# A minibinder on the epsilon subunit of ATP synthase

The binder covers a surface of β-strands and adjoining loops on the F0F1 ATP synthase epsilon subunit from Marinilabiliaceae. Hydrophobic side chains run through this surface, with charged ones around them. All structures and binding effects described here are inferred by computation rather than observed.

Target sequence: MDLNLEIITPQKILYSADVGLIQLPGINGSFTVLKNHAAIVSKLVKGKIRVIGKDGKESFFNCANGIFECKNNKATILLDSYKI

Starting binder, 94 residues: DDDDDDDDDFDELLAGYDDDEKRNVKRLRRLVKRQIKRFQSMDVPYQPNPNPPDYNPGYDPEQTEDEKRRLITEFIQFAIGMLKKILILAHLKR

In silico complex, binder last:
Amino acid sequence: MDLNLEIITPQKILYSADVGLIQLPGINGSFTVLKNHAAIVSKLVKGKIRVIGKDGKESFFNCANGIFECKNNKATILLDSYKI
Amino acid sequence: DDDDDDDDDFDELLAGYDDDEKRNVKRLRRLVKRQIKRFQSMDVPYQPNPNPPDYNPGYDPEQTEDEKRRLITEFIQFAIGMLKKILILAHLKR
């Protein structure tokens, strides 16, 4: 089962696809999630979210405050910021 | 006790929006509500900071029991805040 990522903001869904890598700004530094990662919930701080799709395409999203949850290759990022 | 009626009440709040905007707002709300249910039933290990060993690698069964409950509550409150923002932003687009 492929690792799937959804990035959700109050305005729209920023990203929804299967991915090879997710890099996230955690409280004590950046961390990386790959396929079959153990279940995790984590607070996200100011930084950049880096996503590599299954096709190798790299995407970046600015994060000011958020929450990351991943279980059974289903990853969700909740961001409370939006661009006006 | 509004769970079954939430979609009907929420549709009323979206009166005057076109169908595509209604669908988008409902999808965002549904996804965030689903995440709240996952947090409420969560049994995943607590990991506030999955960092190198000198920063505590995250999993501690004893610490996880109390801090897991506190952080899960914080995450639920964060998601509830997102539900409020979804509605506010939908009205600003109107």

The binder's helix 2 lies along target I8, I13 and E69, while helix 3 reaches target P10, I67 and L78 through D80. Each variant is compared with the parent, the best design so far. Mutations are always in the binder.

## The two contact helices

Q: What does R38H do in helix 2?

A: Predicted affinity decreases. Binder R38 forms a salt bridge with target E69, whereas histidine makes only a hydrogen bond. Histidine is shorter and mostly uncharged, so it is probably a poorer partner for this acid.

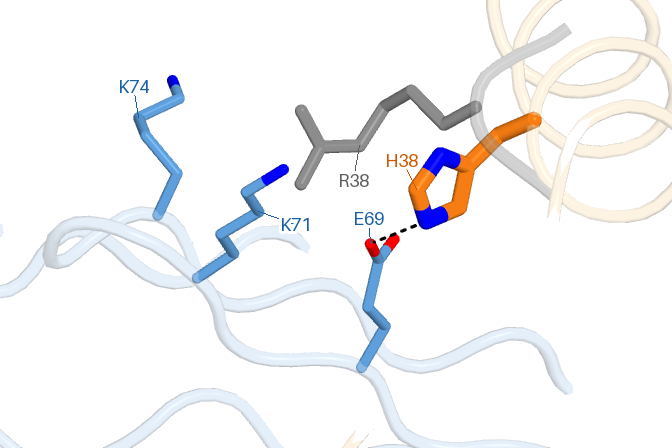
R38H beside target E69, K71 and K74, with the old side chain gray, the new one orange and target residues blue. These views use one predicted model apiece and draw its polar contacts as dashes; only those that persist from model to model count as bonds in the text.

Q: How does L89I fare in helix 3?

A: Computed binding is essentially unchanged, and the parent stays. Both side chains pack against target P10 and Q11, suggesting that either hydrophobic shape can cover this loop.

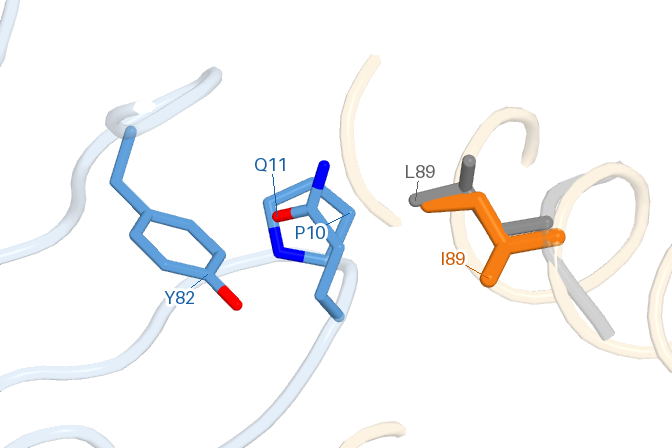
L89I with target P10, Q11 and Y82.

Q: What follows from F39G in helix 2?

A: It is predicted to impair binding. The phenylalanine only grazes target V41, I67, E69 and L78, but glycine makes no lasting contact and the binder shifts, losing packing on target I8, K12 and I13. The ring may help seat the helix, and glycine may also make it less stable.

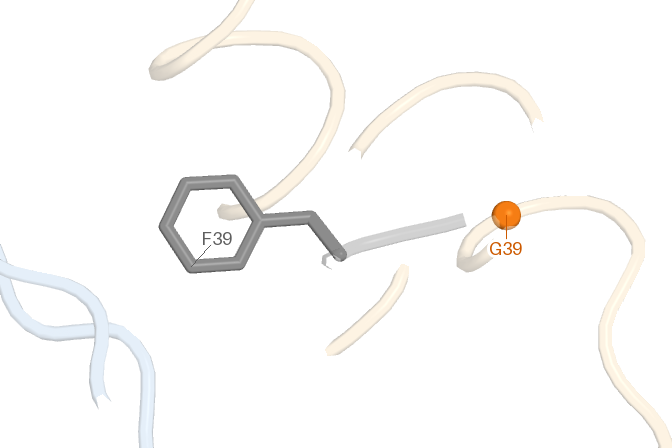
F39G, with the old binder laid onto the new pose.

Q: And L31K, earlier in the same helix?

A: Predicted affinity increases, and this variant becomes the parent. Lysine keeps leucine's packing on target I8 and I13 and adds a salt bridge to target E6. Its hydrocarbon stem and charged tip seem well matched to a hydrophobic patch bordered by an acid. Binder F39 also settles against target L78.

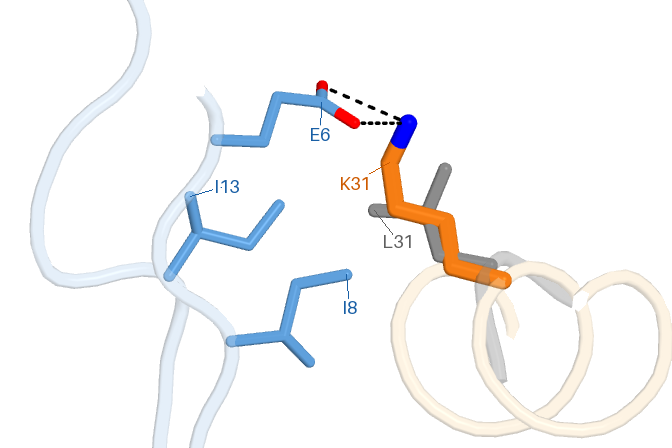
L31K with target E6, I8 and I13.

## Around target L78 and P10

Q: What is the effect of Q35T in the middle of helix 2?

A: Computed binding goes down. Threonine keeps glutamine's packing on target L78 but loses its hydrogen bond to target E69, and binder F39 slips off target L78. Threonine's β-branched shape, often awkward in a helix, may contribute.

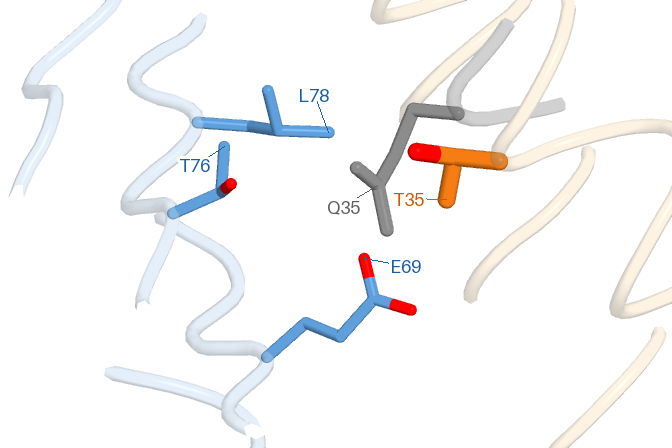
Q35T with target E69, T76 and L78.

Q: How do M82E and L89M in helix 3 fare with R94H at the C-terminus?

A: The calculation strongly disfavors them, and no reliable bound arrangement emerges. In the parent, M82 nestles among target I8, T9, P10, L78, L79 and D80, L89 covers target P10 and Q11, and R94 has no stable contact. Burying an acid near target D80 is a plausible cause, though the three mutations cannot be separated.

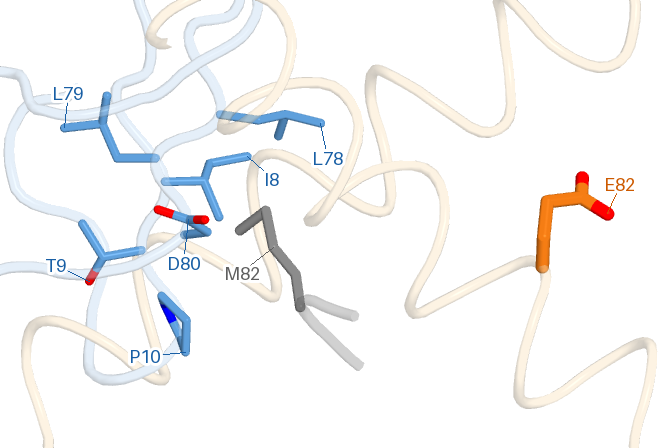
M82E with target I8, T9, P10, L78, L79 and D80, the variant laid onto the parent's pose.

Q: What about Q35A?

A: Predicted affinity holds about level, and the parent is retained. Alanine gives up the hydrogen bond to target E69 and only brushes target L78, while binder R38 and F39 gain packing on target E69. That bond therefore looks dispensable, and its loss alone is unlikely to explain the threonine result.

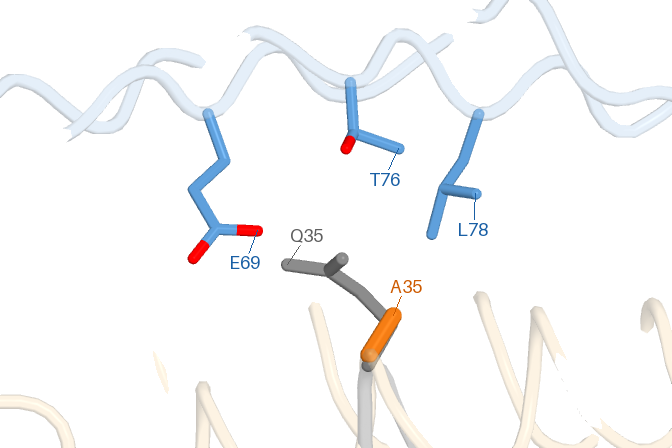
Q35A with target E69, T76 and L78.

Q: What happens when R27M in helix 2 joins A79P and I86Y in helix 3?

A: Computed binding drops sharply, leaving the binder's placement uncertain. In the parent, R27 rests on target I13, A79 lies just within reach of target L78, and I86 packs on target P10. Proline could disrupt the helix and tyrosine could crowd the target loop, but no single mutation can be blamed.

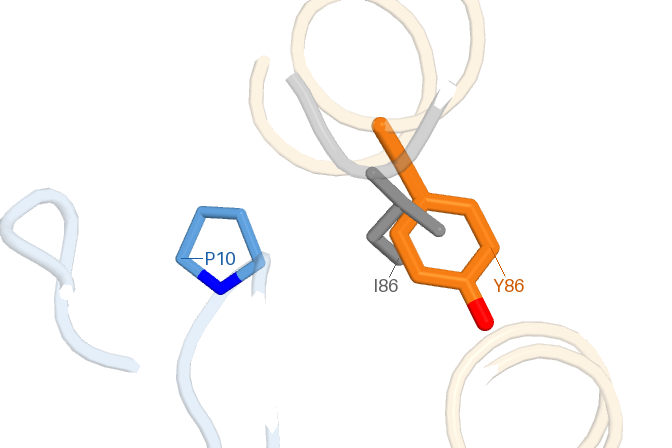
I86Y with target P10.

Q: What does M82Q do in helix 3?

A: This mutation is computed to be unfavorable. Glutamine hydrogen-bonds to the backbone of target L79 but loses methionine's broad packing from I8 to P10 and L78 to D80. Binder K85 also loses its bond to the target D80 backbone. The pocket appears to prefer a nonpolar occupant, even over a polar one of similar size.

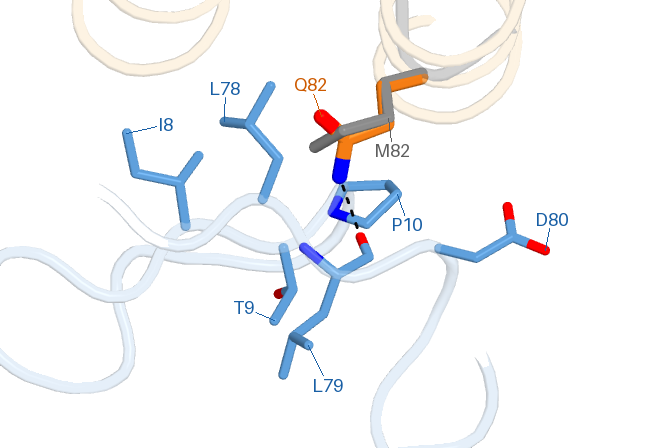
M82Q with target I8, T9, P10, L78, L79 and D80.

Q: Back in helix 2, how does Q35R compare?

A: Predicted affinity decreases. Arginine turns the hydrogen bond with target E69 into a salt bridge and packs on target T76 and L78, but binder F39 loses its packing on target I67 and L78. The larger side chain may crowd its neighbors, outweighing the new charge pair.

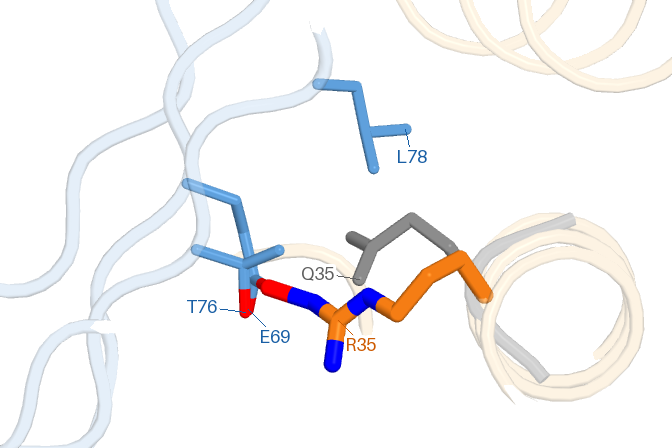
Q35R with target E69, T76 and L78.

## The rim of the interface

Q: What comes of M42Y in the loop after helix 2?

A: The calculation shows no clear preference, so the parent stays. Tyrosine keeps methionine's contact with target V41 and also reaches target E69. Small gains and losses elsewhere may cancel out.

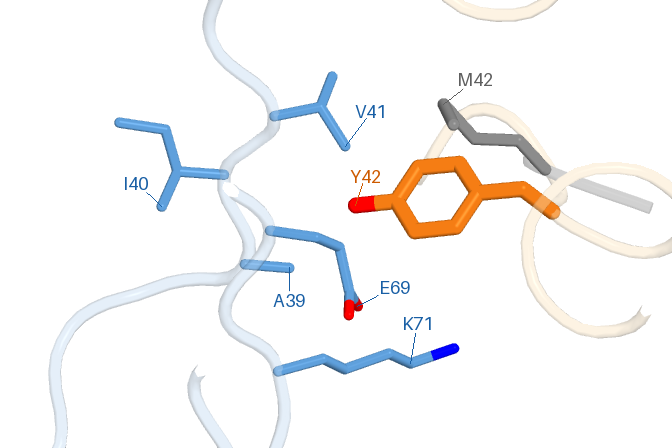
M42Y with target A39, I40, V41, E69 and K71.

Q: How does E74W fare in helix 3?

A: Computed binding hardly moves, and the mutation is not kept. A salt bridge to target K43 gives way to packing on target K43 and I67, apparently an even exchange.

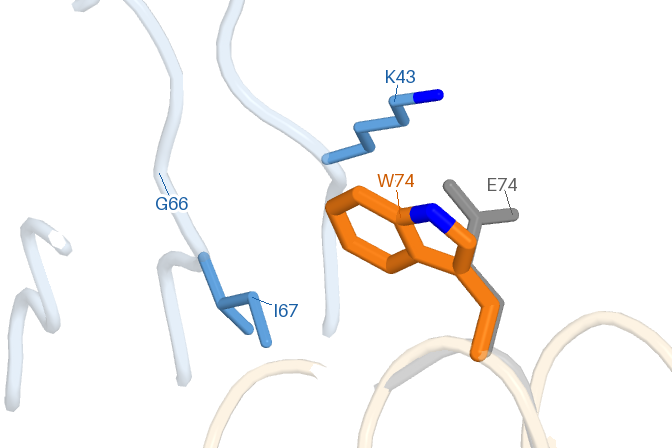
E74W with target K43, G66 and I67.

Q: And F75S, one residue along?

A: It is predicted to improve binding and is carried forward. Phenylalanine packs on target V41, K43 and I67, whereas serine touches only I67. The binder shifts: its K31 gains packing on target E6, its Q35 a hydrogen bond to target T76, and its F39 packing on target V41. Removing the bulky ring may let helix 2 sit more closely.

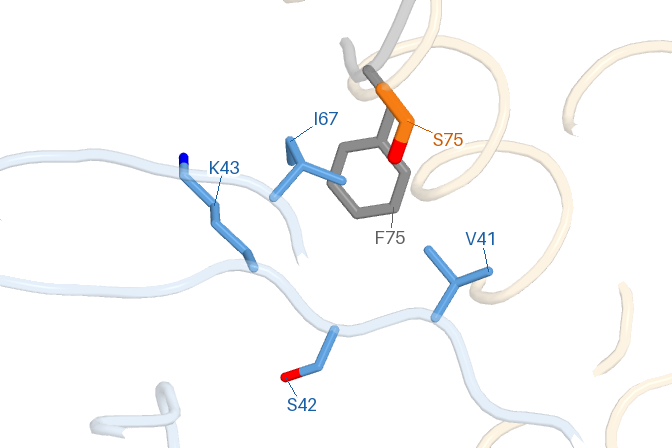
F75S with target V41, S42, K43 and I67.

Q: What does L28I in helix 2 do alongside the loop mutations M42I and V44L?

A: Computed binding goes up, and all three enter the parent. Position 28 moves from target Q11 and K12 to P10, K12 and I13. Position 42 loosens its hold on target V41, and position 44 has no lasting contact before or after. The more hydrophobic surroundings of I28 could explain the gain, but that mutation is not tested alone.

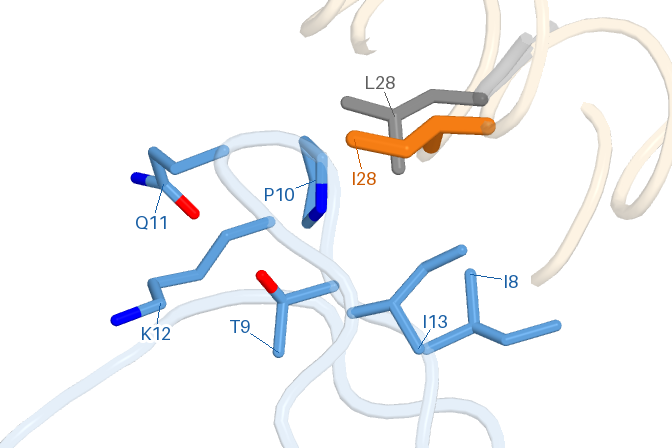
L28I with target I8 through I13.

## The binder's loops and helix flanks

Q: What is the effect of D60P in the long loop before helix 3?

A: Predicted affinity stays about the same, as does the parent. Neither residue holds a contact with the target, and the loop seems to accommodate proline's restricted backbone.

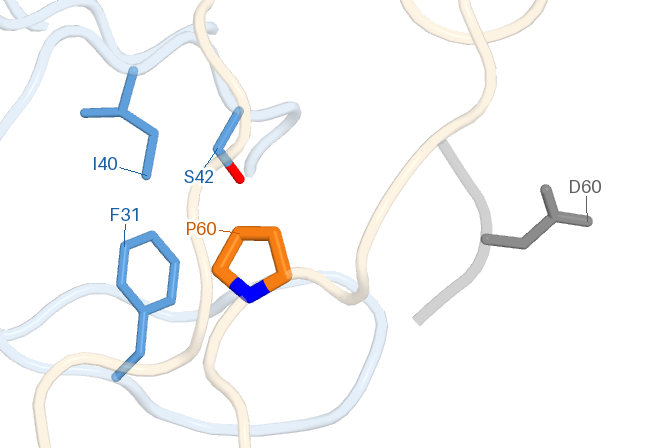
D60P with target F31, I40 and S42, the old binder laid onto the new pose.

Q: How does the N-terminal mutation D4E fare with Q35T and L89V in the helices?

A: The combination is disfavored by the calculation. Position 4 stays clear of the target, threonine loses the hydrogen bonds to target E69 and T76, and valine no longer reaches target P10. Q35T was computed to be unfavorable in an earlier parent, but its share here is unknown.

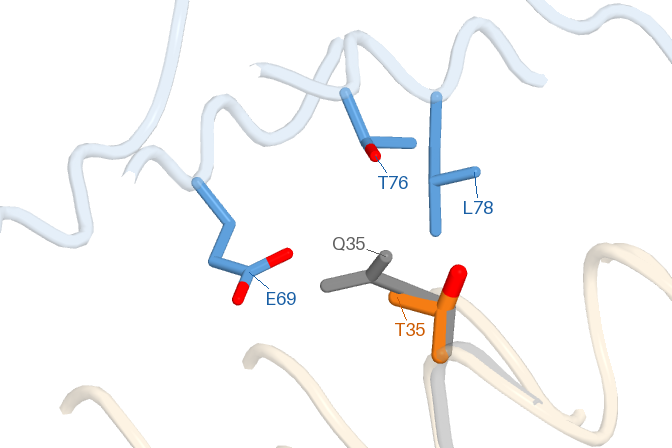
Q35T with target E69, T76 and L78.

Q: What about L89V alone?

A: Computed binding goes down. Valine keeps the contact with target Q11 but loses P10. Since isoleucine keeps both and is tolerated, valine is probably just too short.

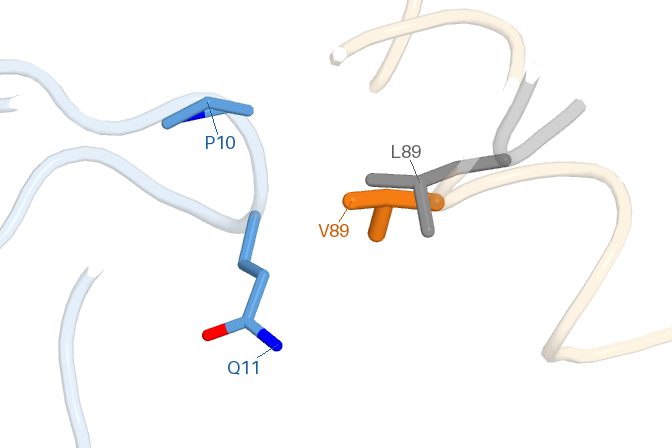
L89V with target P10 and Q11.

Q: What do the loop mutations A15K, Y17V and D60P do together?

A: They are predicted to impair binding. None of these positions has a stable target contact before or after, so the contacts offer no explanation. D60P is neutral alone, which points toward the other two or the combination.

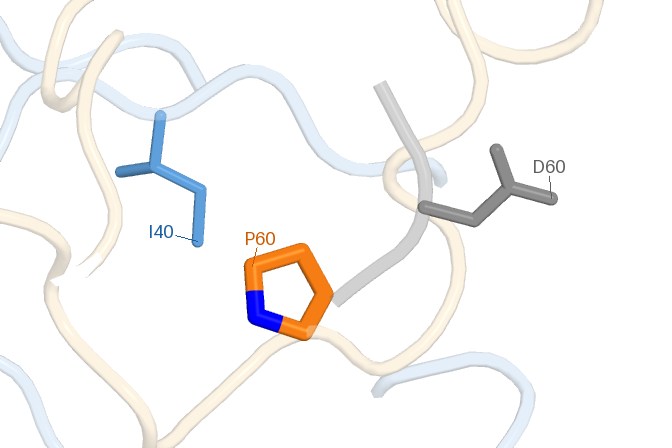
D60P with target I40, the old binder laid onto the new pose.

Q: How does R29Q fare in helix 2?

A: Predicted affinity decreases. The mutation removes a positive charge, but neither side chain engages the target consistently, and the contacts do not reveal the cause.

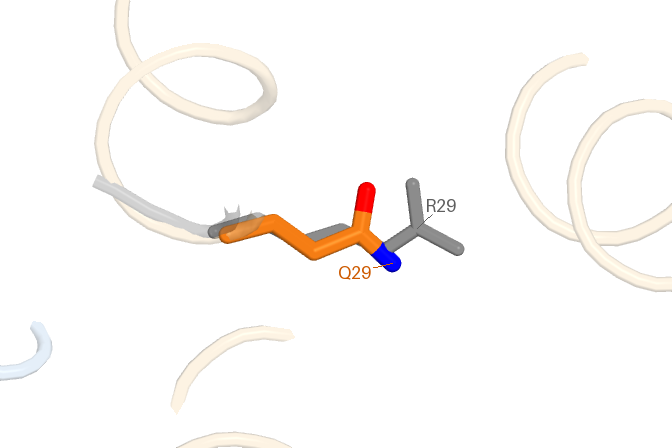
R29Q in the binder, with no target residue close enough to be drawn.

## What this target wants

The best design carries L28I, L31K, M42I, V44L and F75S. Its predicted binding is far better than that of the starting binder, and its interface is modelled with confidence.

Final sequence: DDDDDDDDDFDELLAGYDDDEKRNVKRIRRKVKRQIKRFQSIDLPYQPNPNPPDYNPGYDPEQTEDEKRRLITESIQFAIGMLKKILILAHLKR

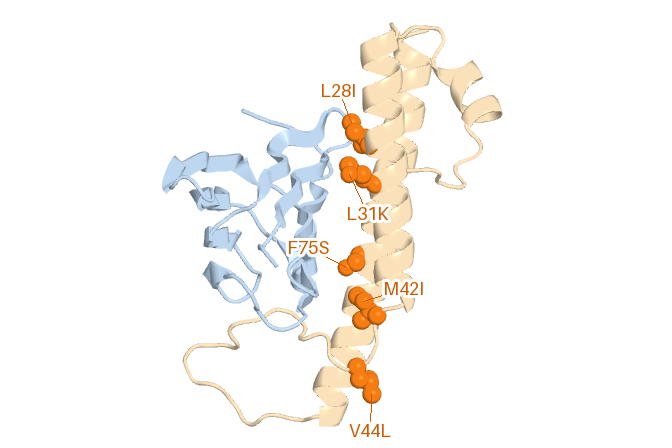
The final complex, with the target pale blue, the binder pale orange and side chains that differ from the start as orange spheres.

On helix 3, the predictions favor nonpolar coverage of the target's P10 loop and the L78 region. Binder M82 fills the pocket between them, flanked by F78, K85 and I86, and position 89 needs the reach of leucine or isoleucine. At position 75, facing target I67, serine is preferred to phenylalanine.

On helix 2, they favor positive side chains opposite the target's acids: K31 for target E6 and R38 for target E69. Hydrophobic I28 and F39 supply packing on either side, while position 35 accepts glutamine or alanine.

The calculations argue against a polar residue at binder position 82, glycine at 39, histidine at 38, threonine or arginine at 35, and valine at 89. Even positions without target contacts, such as R29, can affect predicted binding.